# Single edits to a minibinder against an Arf-GAP protein from Perciformes

The target is arf-GAP with SH3 domain, ANK repeat and PH domain-containing protein 2-like, from Perciformes.

Target sequence, possibly a single domain: RKCQDPPELHGSVSASSPHAEKAYPKQRPKRVKAIYNCVADNPDELTFSEGEVIVVDGEEDQEWWLGHIEGDPMRRGAFPVTFVHFIAD

Starting binder sequence: GPRTEKKVTIKEFDKLLDKQKNKSIVKHIKKVAKKHPDNAEPYIARWTSDKGNEYENYALAYEEDGVTETVIHNKRLRKKSQ

Predicted starting complex, target first:
Amino acid sequence: RKCQDPPELHGSVSASSPHAEKAYPKQRPKRVKAIYNCVADNPDELTFSEGEVIVVDGEEDQEWWLGHIEGDPMRRGAFPVTFVHFIAD
Amino acid sequence: GPRTEKKVTIKEFDKLLDKQKNKSIVKHIKKVAKKHPDNAEPYIARWTSDKGNEYENYALAYEEDGVTETVIHNKRLRKKSQ
Repeated sequence: RKCQDPPELHGSVSASSPHAEKAYPKQRPKRVKAIYNCVADNPDELTFSEGEVIVVDGEEDQEWWLGHIEGDPMRRGAFPVTFVHFIAD
Repeated sequence: GPRTEKKVTIKEFDKLLDKQKNKSIVKHIKKVAKKHPDNAEPYIARWTSDKGNEYENYALAYEEDGVTETVIHNKRLRKKSQ
């Protein structure tokens, strides 16, 4: 399938899956707020509680970012983007 | 690898959710399922990202006001160091 069609051919994304793909911002936010509790499954993952603010330090990929708890840099690790709400500037 | 999705029954989904450590997202998913008993569709998705991370979603799709919404428990599967 080609990837350089004219703009008129870019329709809605119609996937075989029941959920719509999320558009992630091109620039990562500096801070995000947890909307769920998260218990790390692996040693490199961050454990956090709903309501905590995470300072974003980088990303592993689009699904999981790297960060630390604001004011507590020793609490750092990978976290799932779907568990946080972006903080508006 | 390519994303796969597998529809599951509500009974199977409940059993899978009960095993999850992250109880607050599980509670939210169960609340949504109770609000939408006739149109909620649970499914499990799996894929491997370009960076080699394996992901699994426990997802509930439902319709509200003519719009399809999804509540997602995204989990990174542990890769063995071998």

All structures described here, and every gain, loss or lack of change in binding, are computed rather than measured.

## 1. Candidate I25L

According to the prediction, the I25L variant binds the target less well than the starting design, which remains the current lead. In the binder's second helix, both side chains rest against target Y36 and F83. With leucine, however, the binder shifts: despite some new contacts, its N22 and S24 lose their hydrogen bonds to the backbone of target V39 and N37, respectively. The two isomers are similarly hydrophobic, so shape probably makes the difference.

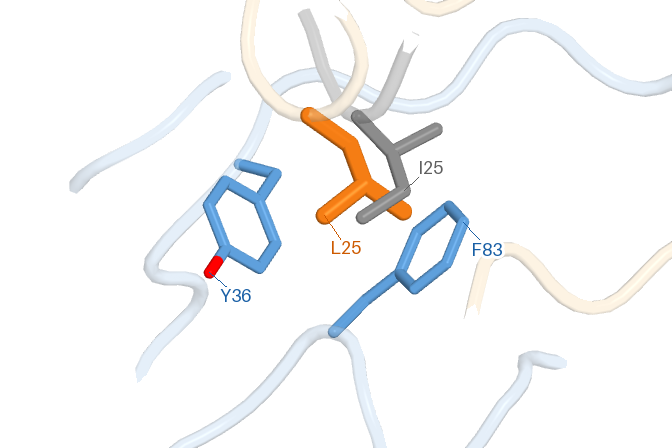
I25L beside target Y36 and F83, with the old side chain in gray, the new one in orange and target residues in blue. In every panel, a dashed line is a polar contact in that particular model; the discussion ignores those that don't recur across predictions.

## 2. Candidate I72L

Our model suggests that I72L has little effect on recognition of the target. In the binder's fourth strand, isoleucine only grazes target H19 and T82, whereas leucine sits against T82. As the binder resettles, its H73 meets target F83 and its K79 forms a salt bridge with target D44. These additions bring no clear benefit, and the edit is not kept.

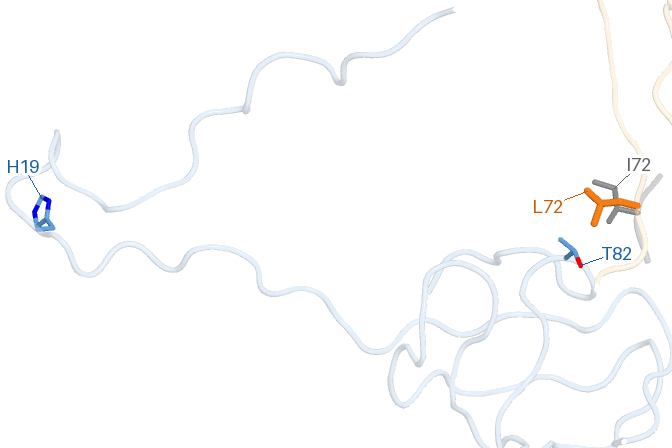
I72L with target H19 and T82.

## 3. Candidate K21Q

In the K21Q variant, predicted recognition of the target is poorer than in the current lead. The binder's loop lysine lies against target V39, donates a hydrogen bond to the backbone of A40 and forms a salt bridge with D41. Glutamine, shorter and uncharged, retains only a faint contact with V39. The loss of these polar interactions is the likely cost, and K21 stays.

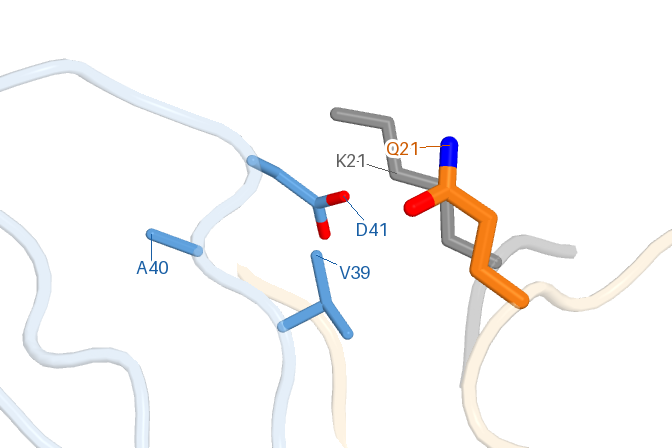
K21Q with target V39, A40 and D41.

## 4. Candidate K51E

With K51E, the binder's modelled hold on the target is neither tighter nor looser. This loop lysine hydrogen-bonds to the backbone of target E60. Glutamate gives up that bond and lies against target D61, bringing like charges together. The binder also moves, and its K79 pairs with target D44, which may offset the penalty. The current lead is unchanged.

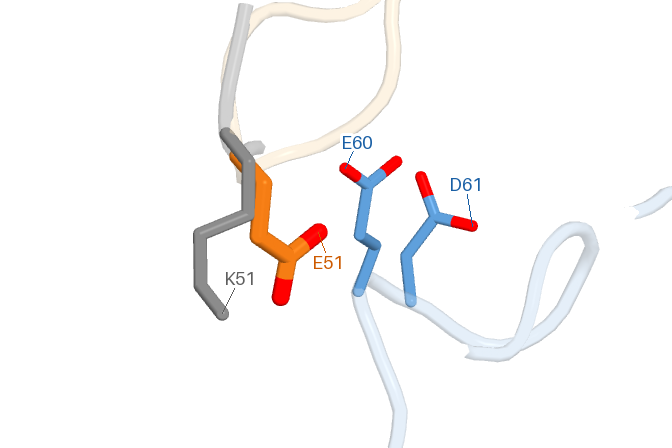
K51E near target E60 and D61, with the old binder laid onto the new pose.

## 5. Candidate K21E

According to the structural model, K21E decreases binding to the target, so it is discarded. Glutamate loses the lysine's contacts with target V39, A40 and D41, and places a negative charge near D41. In the altered pose, binder N22 switches its hydrogen bond from the target's V39 backbone to that of N37 and leaves F83, while binder H28 loses its bond to target Y36. Together with K21Q, this suggests that the site prefers a long, positive side chain.

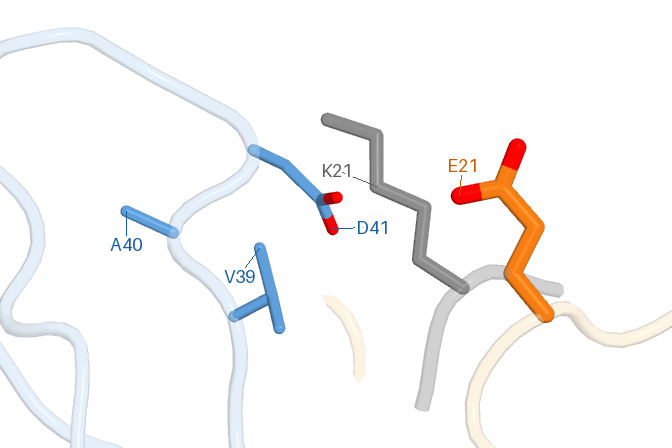
K21E with target V39, A40 and D41.

## 6. Candidate R76L

R76L sends predicted binding far below that of the current lead, which stands. From the binder's fourth strand, arginine forms salt bridges with target D44, E45 and E60 and rests against E45 and W64. Its flat, positively charged guanidinium group is well suited to clustered carboxylates beside an aromatic ring. Leucine offers neither charge nor side-chain hydrogen bonds, and the variant cannot be placed reliably on the target.

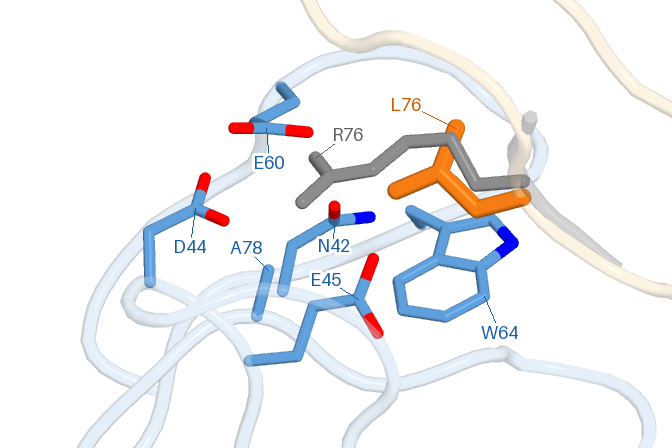
R76L laid onto the earlier design's pose, near target D44, E45, E60 and W64.

## 7. Candidate D50K

The D50K variant is predicted to bind the target better than the current lead, and it takes over that role. Neither side chain at this binder loop position makes a lasting target contact. The binder adjusts so that its K51 lies against target E60, its I72 backbone hydrogen-bonds to target T82 and its H73 meets target F83, while its Y55 leaves target E63. Replacing a negative charge with a positive one may suit the target's acidic surface at long range, but no direct contact establishes this.

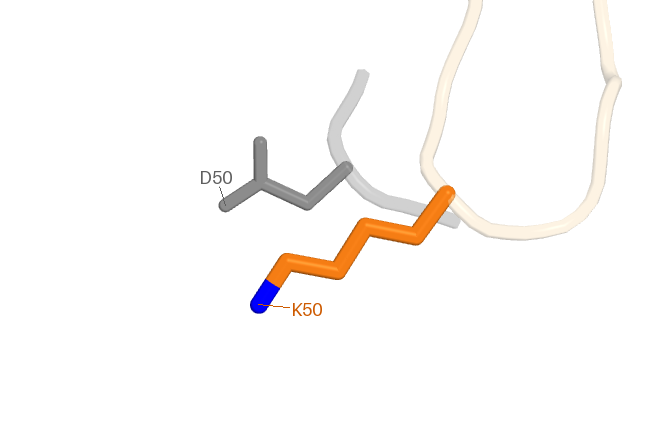
D50K, with no target residue close enough to be drawn.

## 8. Candidate P2S

Our model suggests that P2S leaves recognition of the target essentially as it is. The position lies in the binder's N-terminal loop, where neither proline nor the more flexible serine engages the target consistently. A change in pose brings binder N74 against target W64 without evident benefit, and the edit is not carried forward.

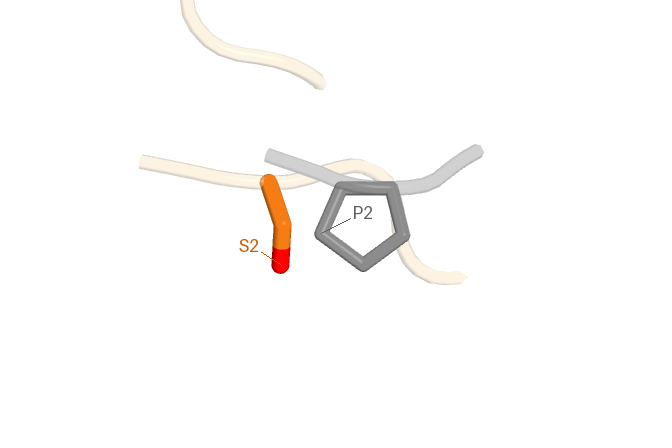
P2S, with no target residue near enough to be shown.

## 9. Candidate T70V

In the T70V variant, computed recognition of the target roughly equals that of the current lead. Threonine in the binder's fourth strand only brushes target S14. Valine, similar in shape but lacking the hydroxyl, has no persistent contact in the adjusted pose. The hydroxyl appears to contribute little, and the current lead is retained.

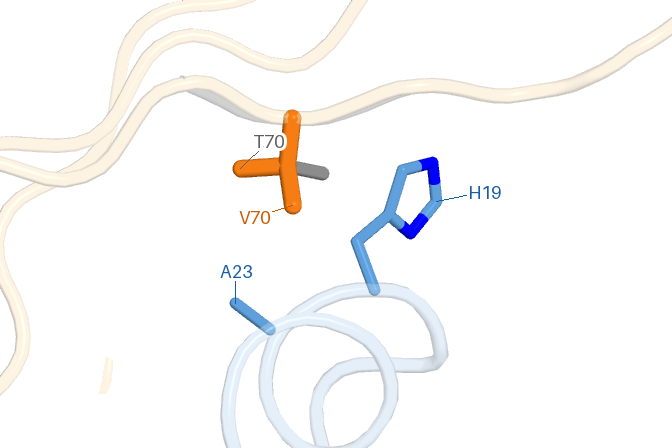
T70V with target H19 and A23, the old binder laid onto the new pose.

## 10. Candidate I25T

With I25T, the binder's predicted hold on the target is much looser, and the edit is dropped. Threonine still touches target Y36 and F83, but it is smaller and more polar than isoleucine and probably covers the rings less well. The binder moves: its N22 leaves target F83, and its S49 and K51 lose hydrogen bonds to target D61 and E60. New bonds from binder W47, Y55 and N57 do not compensate. Taken with I25L, the result suggests that both shape and nonpolar bulk matter here.

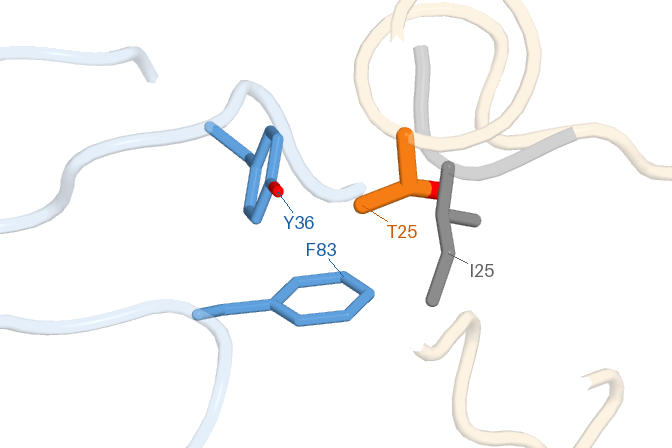
I25T beside target Y36 and F83.

## 11. Candidate V67L

According to the structural model, V67L leaves binding to the target largely unaffected. The binder's placement changes, but neither valine nor the larger leucine at this fourth-strand position stays in touch with the target. The added carbon apparently has no target surface to cover, and V67 is retained.

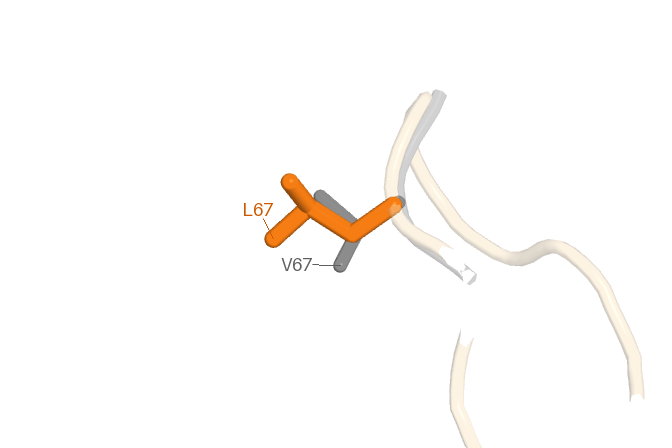
V67L, with the old binder laid onto the new pose and no target residue close enough to be drawn.

## 12. Candidate R76V

R76V takes predicted binding sharply down relative to the current lead and is not adopted. Valine generally suits a strand, but it cannot reproduce arginine's salt bridges to target D44, E45 and E60, and it offers much less surface to target W64. As with leucine, no dependable bound arrangement emerges, which points to the missing charge and reach as the cause.

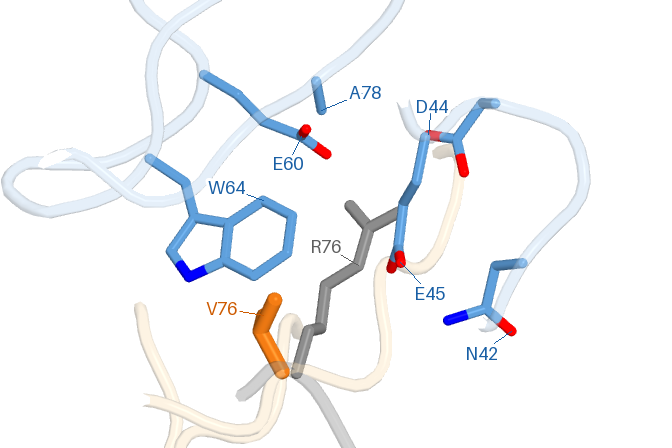
R76V laid onto the earlier design's pose, near target D44, E45, E60 and W64.

## 13. Candidate K51D

According to the prediction, the K51D variant binds the target less well than the current lead, so K51 stays. The lysine lies against target E60 and hydrogen-bonds to its backbone, whereas aspartate makes no stable contact. The binder repositions, losing hydrogen bonds from its S49 to target D61 and from its N53 to target E60 and D61, and gaining others at target S17 and H19.

Negative charge alone is an incomplete explanation, since K51E is neutral in the starting design. Aspartate's shorter reach may matter, although the two edits are made in different backgrounds.

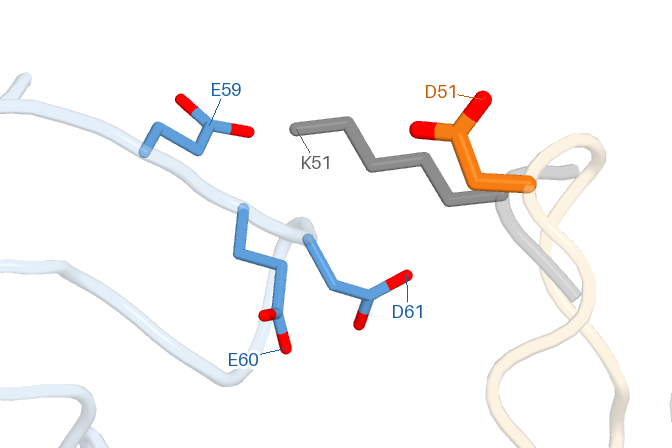
K51D with target E59, E60 and D61.

## 14. Candidate K79Y

Our model suggests that K79Y makes no appreciable difference to recognition of the target. In the current lead, this lysine near the binder's C-terminus forms a salt bridge with target D44. In the variant's altered pose, tyrosine instead lays its side chain against target N42 and D44. The exchange of an ion pair for surface contact appears roughly even, and it is not taken forward.

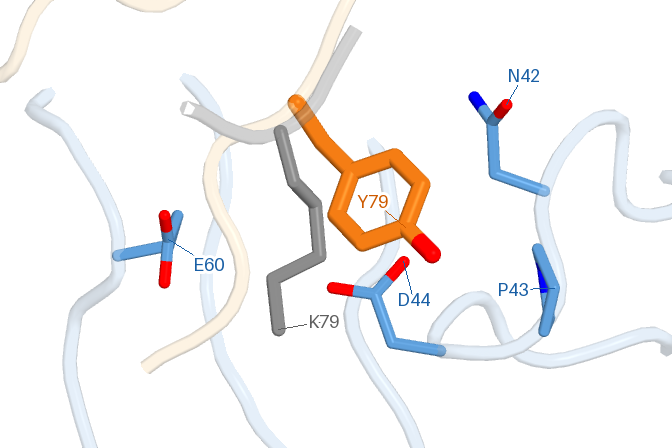
K79Y with target N42, P43, D44 and E60.

## 15. Candidate N74S

In the N74S variant, predicted recognition of the target is improved, and this candidate becomes the current lead, carrying D50K/N74S. Asparagine in the binder's fourth strand hydrogen-bonds to target E63 and W64, while serine keeps only the bond to W64. As the binder settles, its N57 takes up a hydrogen bond to target E63 and its K51 forms a salt bridge with target E60. The smaller side chain may allow the neighboring strands to fit the acidic surface better.

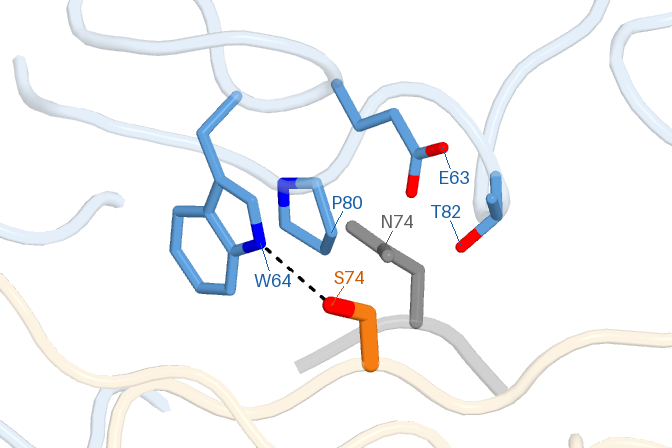
N74S with target E63, W64, P80 and T82.

## 16. Candidate K75L

With K75L, the binder's computed hold on the target is about the same, and the current lead is unchanged. This fourth-strand lysine makes only glancing contact with target D41 and W64, and leucine only with W64. Elsewhere, binder N22 gains a hydrogen bond to the backbone of target N37, while binder K21 loses contacts with target V39, A40 and D41. Given the cost of replacing K21, the contacts do not readily explain the neutral result.

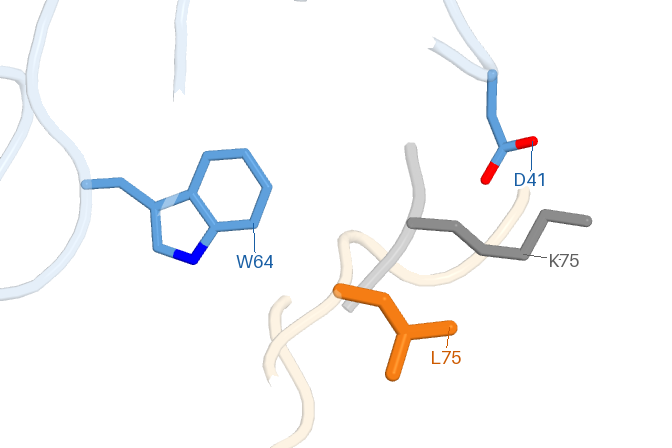
K75L with target D41 and W64.

## 17. Candidate R76A

According to the structural model, R76A greatly decreases binding to the target, and the arginine is kept. Alanine removes the groups that bridge target D44, E45 and E60 and cover W64, and the prediction again fails to settle on a credible complex. Because so small a residue fares as poorly as leucine and valine, lost arginine interactions are a likelier cause than crowding by the replacement.

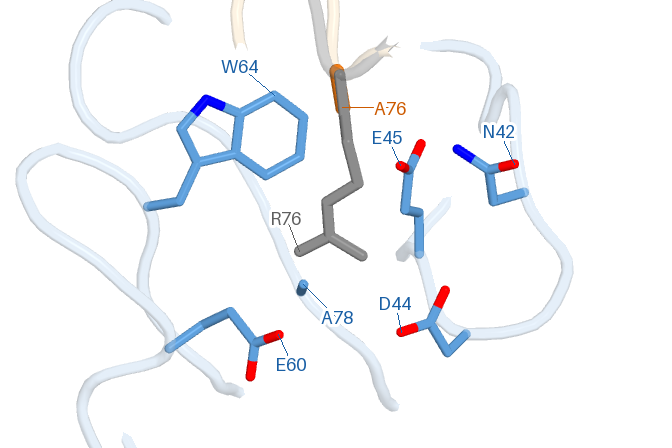
R76A laid onto the earlier design's pose, near target D44, E45, E60 and W64.

## 18. Candidate N22Q

N22Q moves predicted binding above that of the current lead and is carried forward with D50K/N74S. The binder's loop asparagine contacts target C38 and F83 and hydrogen-bonds to the backbone of V39. Glutamine preserves these interactions and also rests against V39, although binder K21 loses some close contact with target D41 as the pose adjusts. The extra methylene probably fills the site more fully while keeping the amide available for bonding.

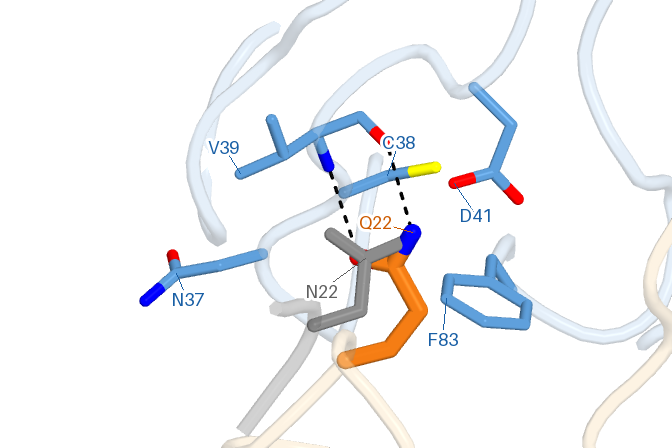
N22Q with target N37, C38, V39, D41 and F83.

## 19. Candidate H73L

The H73L variant is predicted to bind the target much as the current lead does. Although the binder's position changes, both histidine and leucine in its fourth strand only skim target F83. Greater hydrophobicity probably offers little with so slight a contact, and the edit is not kept.

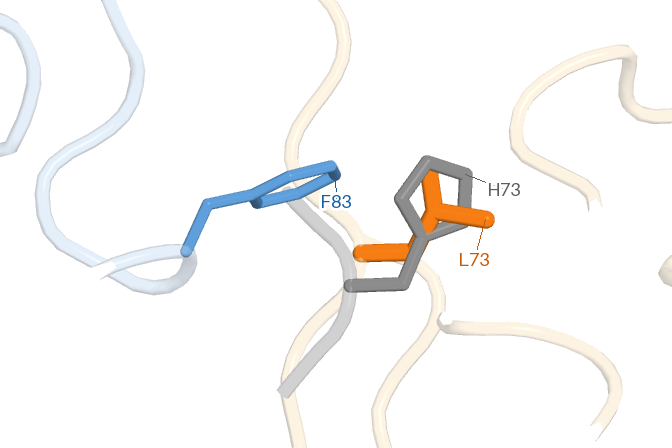
H73L beside target F83.

## Final design and interface preferences

The best design is N22Q/D50K/N74S. It is predicted to bind far better than the starting design, and its interface is modelled with confidence.

Final binder sequence: GPRTEKKVTIKEFDKLLDKQKQKSIVKHIKKVAKKHPDNAEPYIARWTSKKGNEYENYALAYEEDGVTETVIHSKRLRKKSQ

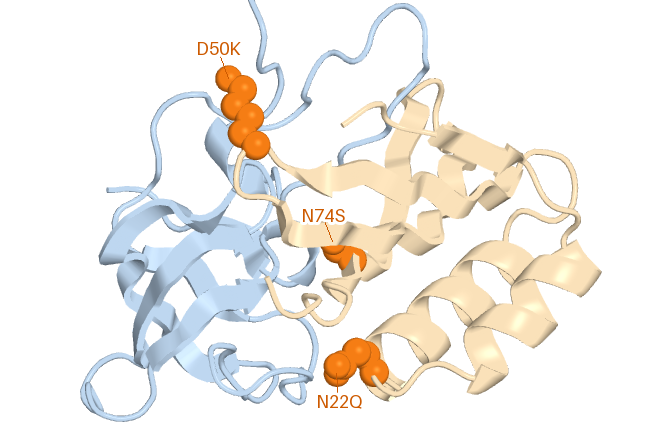
The final complex, with the target in pale blue, the binder in pale orange and the side chains that differ from the start as orange spheres.

Above all, the predictions favor arginine at binder position 76, set among target D44, E45 and E60 and against W64. Beside it, a small hydrogen-bonding serine at binder position 74 suits W64 better than asparagine does.

At the target's Y36 to D41 stretch and F83, they favor lysine at binder position 21 to pair with D41, glutamine at 22 to meet the V39 backbone and its surroundings, and isoleucine at 25 to cover Y36 and F83. Binder S24 and H28 add hydrogen bonds to the target's N37 backbone and Y36, though neither is varied here.

Along target E60, D61 and E63, the modelled interface uses binder K51 and the polar S49, N53, Y55 and N57, with W47 resting against E63. Of these, only K51 is tested. Lysine is also favored over aspartate at binder position 50, despite making no steady contact.

The predictions argue against nonpolar replacements for binder R76, loss of the positive side chain at 21, leucine or threonine at 25, and aspartate at 51. The edits tried at binder positions 2, 67, 70, 72, 73, 75 and 79 make little predicted difference, even at 72, which contacts target T82.